Side-chain changes in a nanobody directed at a bacterial bleomycin resistance protein

Target, bleomycin resistance protein: MGSSPVCTITFGRVAPCLPVRDIRAAFAFYSGILGFQKVFENGDPVGFMVLKKDAAEIHLSQNRAHVATTVNVFHMFVSDIDAFHEICEAAGVRIIKALKDKDYGQRAFVLADPDGNRIDVGERRPA

Starting nanobody: QVQLVESGGGMVQPGGSLRLSCAASGFTISDDLMAWVRRAPGKGPEWVSTIFQIGAYKYYADSVKGRFTISRDNAKNTLYLQMNSLKPEDTALYYCARILIINGPSSRPALIYWGQGTQVTVSS

A model of the two together, with the target as the first chain:
């Protein structure tokens, strides 16, 4: 063995960065409906935010030219997915895929934010 | 103690207008997410409009955009839905909803409070 290790490189959590056309309206959605808290913002006018709720972290990036795709941008676990889904419906959140039990031990649905970013939401179920 | 009381419904001809009111008590209406949801005969609930506590942003179902306007009067603690250019498809029982998002520890459930509803009937 001819080399000395310098350090062990470990990876931490990954935080999705979501393009949004109006960052203030997006913040109202993620905070006012989904319950995220803003822990950082940058820019004048503001063009970037870091939002957290419990273990979840997402970033918002202002992009007025954003065009959403049909690909889910991330998956997120929640507790009590039925209550969360009911809140989403009452608040007018667009549901892309209906809430269903999945074969692989999850109950899940897909929602879209106001910019069309698709979020796969699941809750683990005992098999 | 929390109460939501809808009023302002009635019968109207197609093309007419109505303004629904939701008088709130037991909480401050501007602190929470507020919505209108309707239930047509033989159908499940359909979201109509939401007004956010943050920034007072307003969102509408596609079926009502350009015809309906959600608003609130914080001094009167009252939510409104102005409905213009009404269609027979708007016939429904309209409910006011308070949606409480609990931003603390995840052990607390989210809560939805409903009013009794006010009937809107659009017929020629």
């Amino acid at each position: 063995m001819g080399s000395s290790p310098v350090c062990t490189i470990t990876f931490g959590r990954v935080a999705p960065c979501l393009p949004v056309r109006d960052i203030r309206a997006a913040f109202a959605f993620y905070s006012g409906i989904l319950g995220f808290q803003k822990v950082f913002e940058n820019g004048d006018p503001v063009g970037f935010m870091v939002l957290k709720k419990d273990a979840a972290e997402i970033h918002l990036s202002q992009n007025r030219a954003h065009v959403a795709t049909t690909v889910n941008v991330f998956h997120m676990f929640v507790s009590d997915i039925d209550a969360f889904h009911e809140i989403c419906e009452a608040a007018g959140v667009r549901i892309i895929k209906a809430l269903k039990d999945k074969d692989y031990g999850q109950r899940a649905f897909v929602l879209a934010d106001p910019d069309g970013n698709r979020i796969d939401v699941g809750e683990r179920r005992p098999a | 103690q929390v109460q939501l009381v809808e009023s302002g419904g009635g019968m109207v001809q197609p093309g007419g207008s109505l303004r629904l009111s939701c008088a709130a008590s037991g909480f401050t209406i501007s602190d929470d997410l507020m919505a209108w949801v309707r239930r047509a005969p033989g159908k499940g609930p359909e979201w109509v409009s939401t007004i956010f506590q943050i920034g007072a942003y307003k969102y509408y179902a596609d079926s009502v955009k350009g015809r309906f306007t959600i608003s609130r009067d914080n001094a009167k603690n009252t939510l409104y839905l102005q409905m213009n250019s009404l269609k027979p498809e708007d016939t429904a029982l309209y409910y006011c909803a308070r949606i409480l998002i609990i931003n603390g520890p995840s052990s607390r459930p989210a809560l939805i409070y409903w009013g009794q509803g006010t009937q809107v009937t659009v017929s020629s």

The site lies mainly on two helical stretches of the target, one bearing Ala28, Phe29 and Ile33, the other Glu86, Ile87, Ala90 and Ala91. The starting binder meets this largely nonpolar surface chiefly through CDR2 and CDR3. Numbering is sequential along each chain, with no antibody scheme applied, and residues belong to the binder unless assigned to the target. Each mutant is compared with its parent, the best design so far. Nothing here is measured; all structures and outcomes are computed.

1. Against the parent, p.Leu111Arg likely wins on binding. Neither side chain at this CDR3 position holds a steady contact with the target, so the benefit is presumably indirect. The Ile102 backbone gains a hydrogen bond to target Lys53 and Ile112 reaches target Ala90, while Ile54 leaves target Ala28. The change is kept.

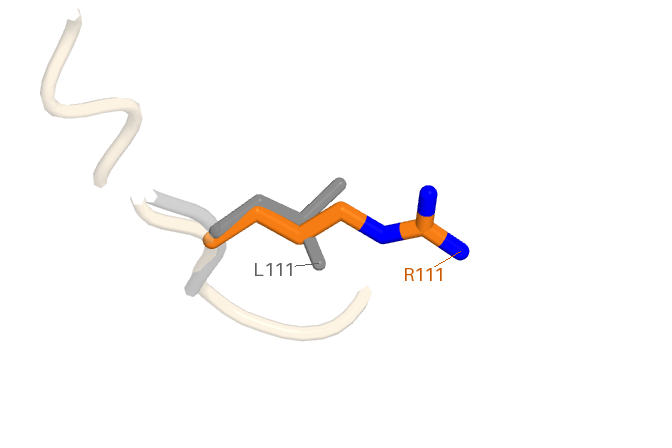
The p.Leu111Arg change, old side chain gray and new orange; target residues, blue in other close-ups, are too distant to draw. Only one of the repeated predictions is pictured each time, with dashes for its possible hydrogen bonds; the text goes by what most predictions agree on, which may be fewer bonds.

2. Under p.Phe52Ser, p.Ile99Val and p.Ala110Leu, the interface is predicted to become far weaker. In the parent, Phe52 of CDR2 covers target Ala28, Phe29 and Ile33, while in CDR3 Ile99 meets target Ile87, Ala90 and Ala91, and Ala110 meets target Ile87. The mutant cannot be placed reliably. Lost nonpolar packing or crowding at 110 could be responsible, but the changes cannot be separated. The parent stays.

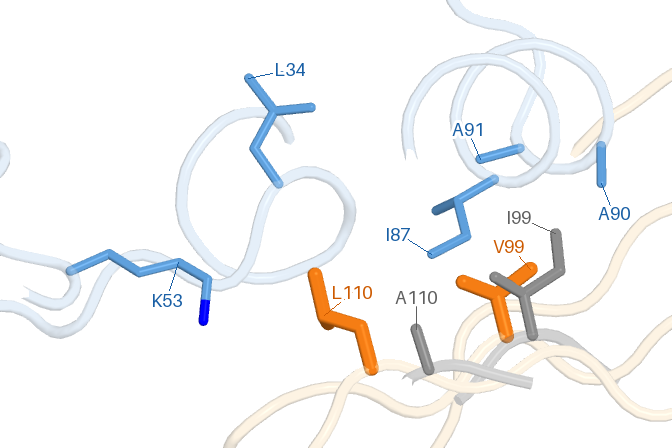
The p.Ile99Val and p.Ala110Leu changes with target Leu34, Lys53, Ile87, Ala90 and Ala91.

3. The p.Phe52Leu mutant should bind the target more avidly than the parent. Leucine retains target Ala28 and Ile33 but gives up target Phe29. Gln53 gains a hydrogen bond to the backbone of target Gly32 and Ile54 returns to target Ala28, although Tyr57 and Tyr59 lose target Arg24 and Pro114, respectively. A smaller, still nonpolar side chain may let CDR2 settle better against the helix. Leu52 is carried forward.

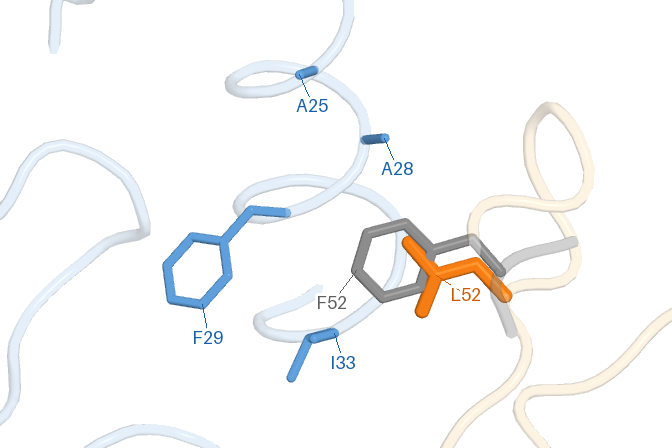
The p.Phe52Leu change with target Ala25, Ala28, Phe29 and Ile33.

4. The binder carrying p.Leu100Val, p.Ile102Arg and p.Ile112Val, all in CDR3, is expected to outperform the parent in binding. Residue 100 only grazes target Ile87 in either form. Whereas Ile102 brushes target Lys53, Arg102 forms hydrogen bonds with target Ser31, including its backbone. Val112 keeps the contacts with target Glu86 and Ile87 and also lies against target Ala90. Elsewhere, Ile101 gains target Phe84 and Trp114 gains target Ala90, while Gln53 loses its hydrogen bond and Ile54 leaves target Ala28 and Ser31. New polar bonding and repacking may both contribute, and all three changes are kept.

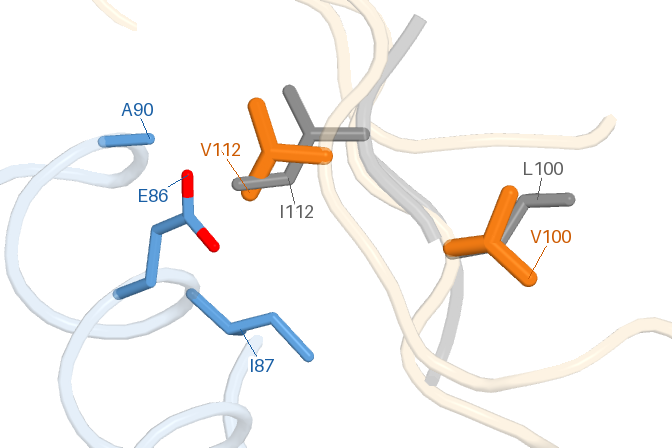
The p.Ile112Val and p.Leu100Val changes with target Glu86, Ile87 and Ala90.

5. The binder receives p.Thr50Arg, p.Val100Leu and p.Arg102His, and the predicted outcome for binding is a steep decline. No dependable pose emerges. In the parent, Thr50 of CDR2 rests on target Ala91 and hydrogen-bonds to its backbone, a close fit that arginine may be too long for. Histidine may also forfeit the bonds from Arg102 to target Ser31, while position 100 has little contact to lose. None of the changes is kept.

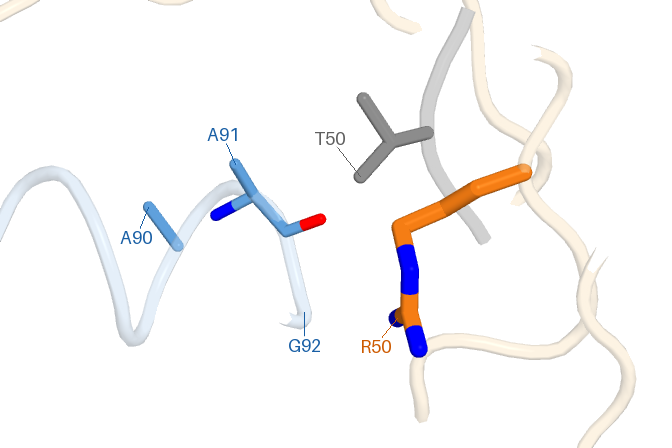
The p.Thr50Arg change with target Ala90, Ala91 and Gly92.

6. Against the parent, p.Gln53Leu with p.Arg102Leu likely loses on binding. The faint contact of Gln53 with target Gly32 disappears, and residue 102 exchanges its bonds to target Ser31 for one from its own backbone to target Lys53. Ile101 also loses target Leu34 and Phe84, suggesting a less well seated CDR3. The parent stays.

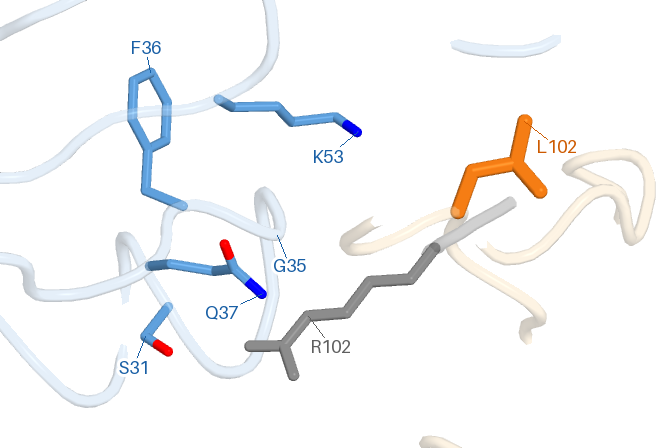
The p.Arg102Leu change with target Ser31, Gly35, Phe36, Gln37 and Lys53.

7. The p.Gly104Asn mutant should bind the target about as well as the parent does. Neither residue at this CDR3 position engages the target steadily, which may explain why the added amide matters little. The change is not adopted.

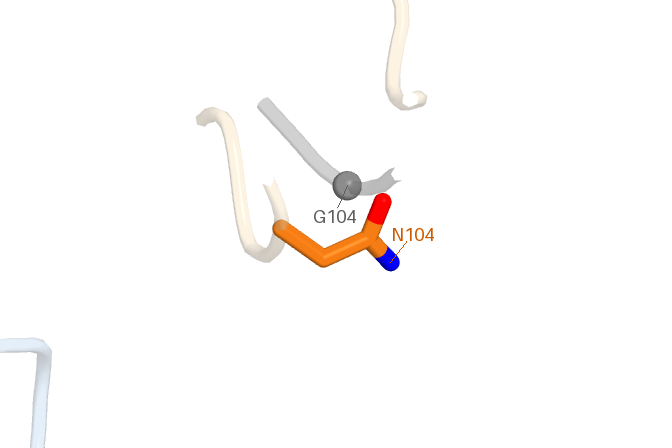
The p.Gly104Asn change, with no target residue near enough to draw.

8. The binder carrying p.Leu33Ala and p.Gly104Asn is predicted to surpass the parent in binding. Leu33 of CDR1 lies against target Ile33, whereas alanine merely skims target Gly32. Asn104 again has no lasting contact. Gln53 now packs against target Gly32 and hydrogen-bonds to its backbone, as Leu52 leaves that residue. Since p.Gly104Asn alone is neutral, the gain probably comes from alanine, perhaps by making room for CDR2. Both changes are kept.

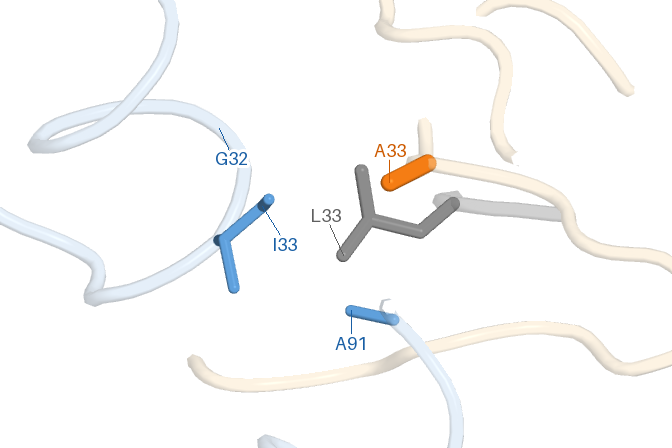
The p.Leu33Ala change with target Gly32, Ile33 and Ala91.

9. The binder receives p.Ile54Asp, and the computed outcome for binding is an improvement. This CDR2 position has no steady target contact before or after, although Leu52 regains target Gly32. Aspartate may suit an exposed position better, but the contacts do not establish a cause. Asp54 is carried forward.

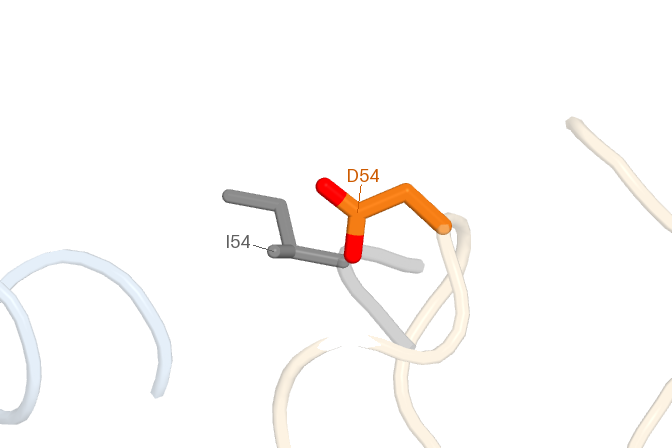
The p.Ile54Asp change, with no target residue near enough to draw.

10. Against the parent, p.Ser107Asn with p.Arg111Lys likely ties on binding. Both are conservative CDR3 changes. Residue 107 stays polar and unengaged, and residue 111 stays positive and only brushes target Ile87. The parent is retained.

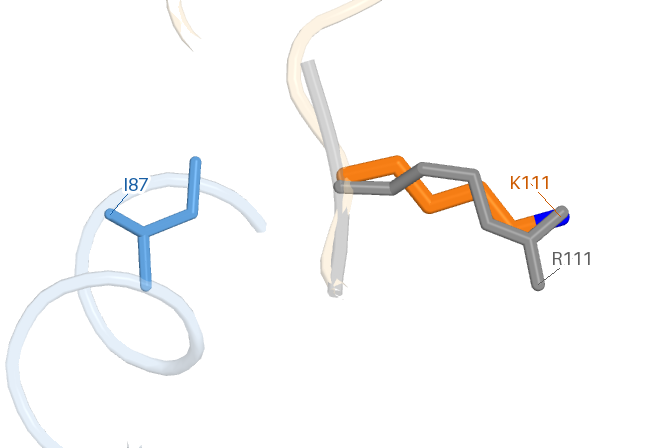
The p.Arg111Lys change with target Ile87.

11. Under p.Leu52Phe, p.Tyr57His and p.Asn103Ile, the modelled interface becomes much weaker. Phe52 trades target Gly32 for Phe29. His57 keeps the tyrosine's contacts with target Ala25 and Ala28, adding target Arg24 and a hydrogen bond to the backbone of target Ala25. Residue 103 remains unengaged. However, Gln53 loses both its packing and its bond at target Gly32, and Ile101 swaps target Lys53 for Ile33. These losses may outweigh the gains, though no single change is isolated. The parent stays.

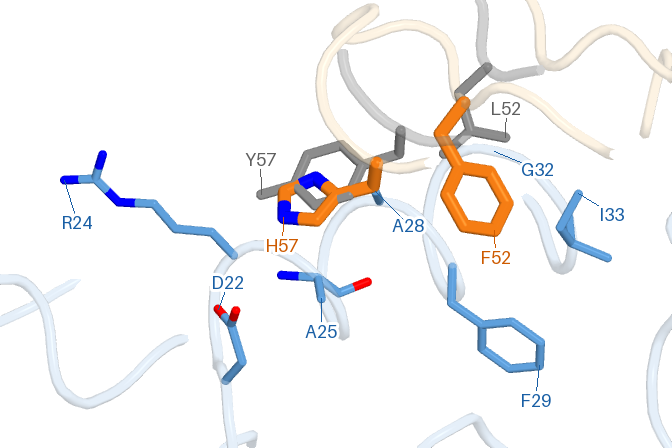
The p.Leu52Phe and p.Tyr57His changes with target Arg24, Ala25, Ala28, Phe29, Gly32 and Ile33.

12. The mutant with p.Leu52Phe and p.Asn104Thr should bind less avidly than the parent. Residue 104 still has no stable contact. Phenylalanine again reaches target Phe29 in place of Gly32, and Gln53 again loses its hydrogen bond. Together with mutant 3, this suggests that the ring holds the neighbouring glutamine away from the helix. Neither change is kept.

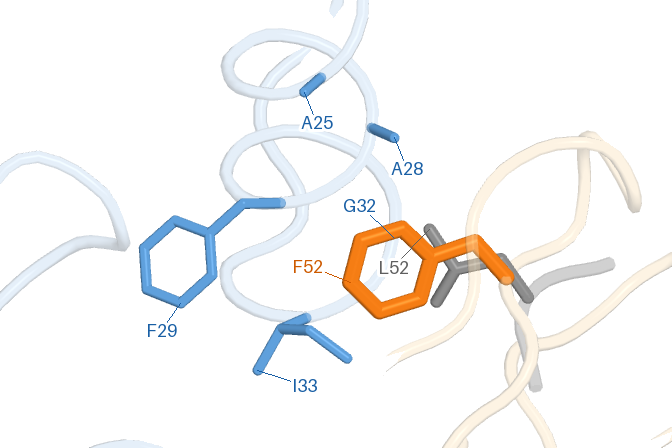
The p.Leu52Phe change with target Ala25, Ala28, Phe29, Gly32 and Ile33.

13. The binder carrying p.Ile99Gln and p.Val100Asp is expected to fall far short of the parent in binding. Ile99 covers target Ile87, Ala90 and Ala91 in the parent, with Val100 at the margin. The mutant has no trustworthy pose, plausibly because an amide and a carboxylate are costly to strip of water beside this nonpolar patch. The parent stays.

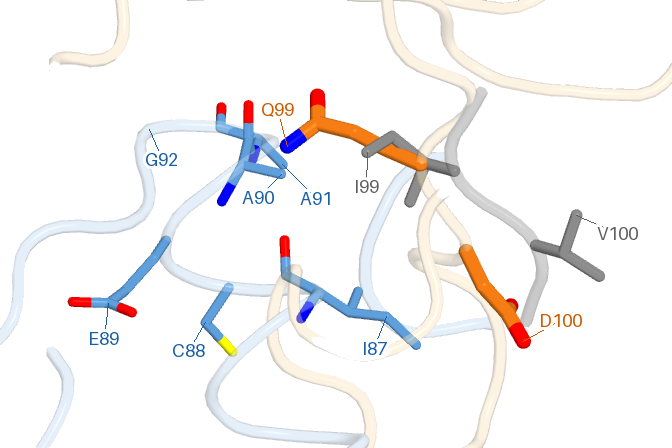
The p.Ile99Gln and p.Val100Asp mutant laid onto the parent's pose, with target Ile87 through Gly92.

14. The binder receives p.Tyr57Arg, and the predicted outcome for binding is a large decline. Tyr57 of CDR2 lies on target Ala25 and Ala28. The mutant adopts a different pose, in which Arg57 forms a salt bridge with target Glu86 and contacts target Ile87 and Ala90. The ring probably helps orient the binder, and the new charge pair does not appear to compensate. Tyrosine is retained.

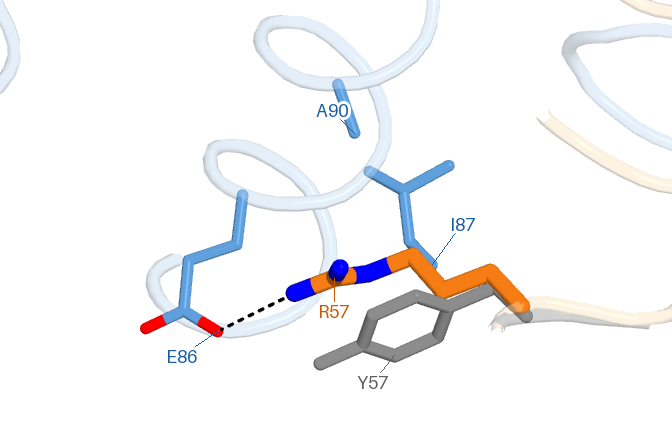
The p.Tyr57Arg change with target Glu86, Ile87 and Ala90, the parent laid onto the new pose.

15. Against the parent, p.Val112Asp likely loses heavily on binding. Valine rests on target Glu86, Ile87 and Ala90, whereas aspartate holds no steady contact, and Trp114 loses its hydrogen bond to target Glu86. Repulsion between the acids and lost nonpolar packing are plausible causes, apparently outweighing new contacts from Ile101 to target Ile87 and from Asn103 to target Lys53. Valine is retained.

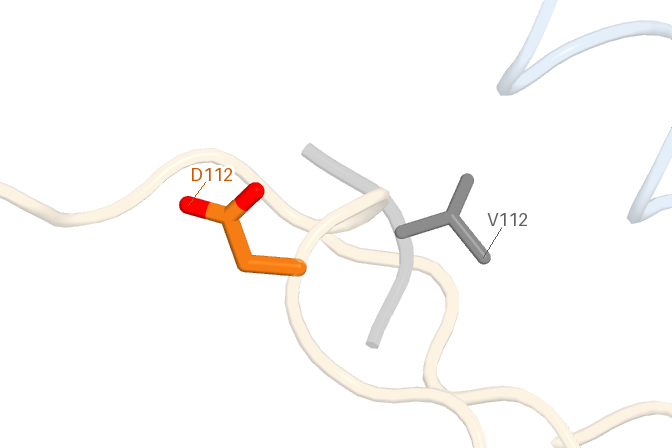
The p.Val112Asp change, the parent laid onto the new pose, with no target residue near enough to draw.

The best design is mutant 9, predicted to bind far better than the start and modelled with a confident interface. It carries p.Leu33Ala, p.Phe52Leu, p.Ile54Asp, p.Leu100Val, p.Ile102Arg, p.Gly104Asn, p.Leu111Arg and p.Ile112Val.

Final nanobody: QVQLVESGGGMVQPGGSLRLSCAASGFTISDDAMAWVRRAPGKGPEWVSTILQDGAYKYYADSVKGRFTISRDNAKNTLYLQMNSLKPEDTALYYCARIVIRNNPSSRPARVYWGQGTQVTVSS

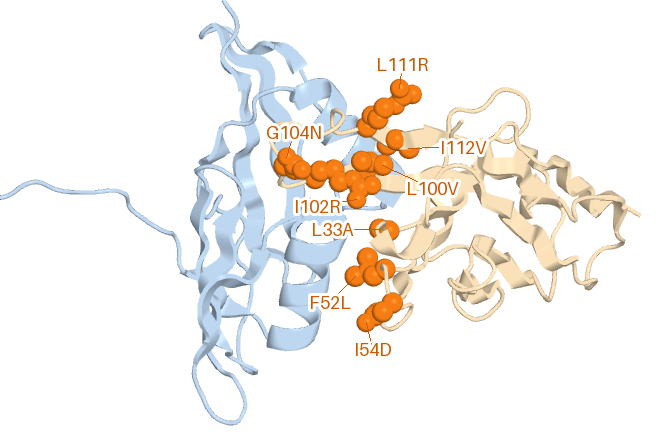
The final complex, target pale blue and binder pale orange, with side chains that differ from the start as orange spheres.

The predictions favor moderately sized nonpolar side chains against both target helices, supported by hydrogen bonds. On the first, they favor Leu52 over target Ala28, Gly32 and Ile33, Gln53 bonded to the backbone of target Gly32, and Tyr57 on target Ala25 and Ala28. On the second, they favor aliphatic Ile99 and Val112 around target Ile87 and Ala90. Thr50 and framework Trp47 bond to the backbone of target Ala91, framework Trp114 bonds to target Glu86, and Ile101 spans target Leu34, Gly35, Lys53 and Phe84. At the periphery, a small residue at 33 and charged residues at 54 and 111 appear helpful.

The predictions disfavor phenylalanine at 52, arginine at 57 and aspartate at 112. With less certainty, because the changes come in combination, they also argue against a long charged residue at 50, a smaller or polar one at 99, and leucines in place of Gln53 and Arg102.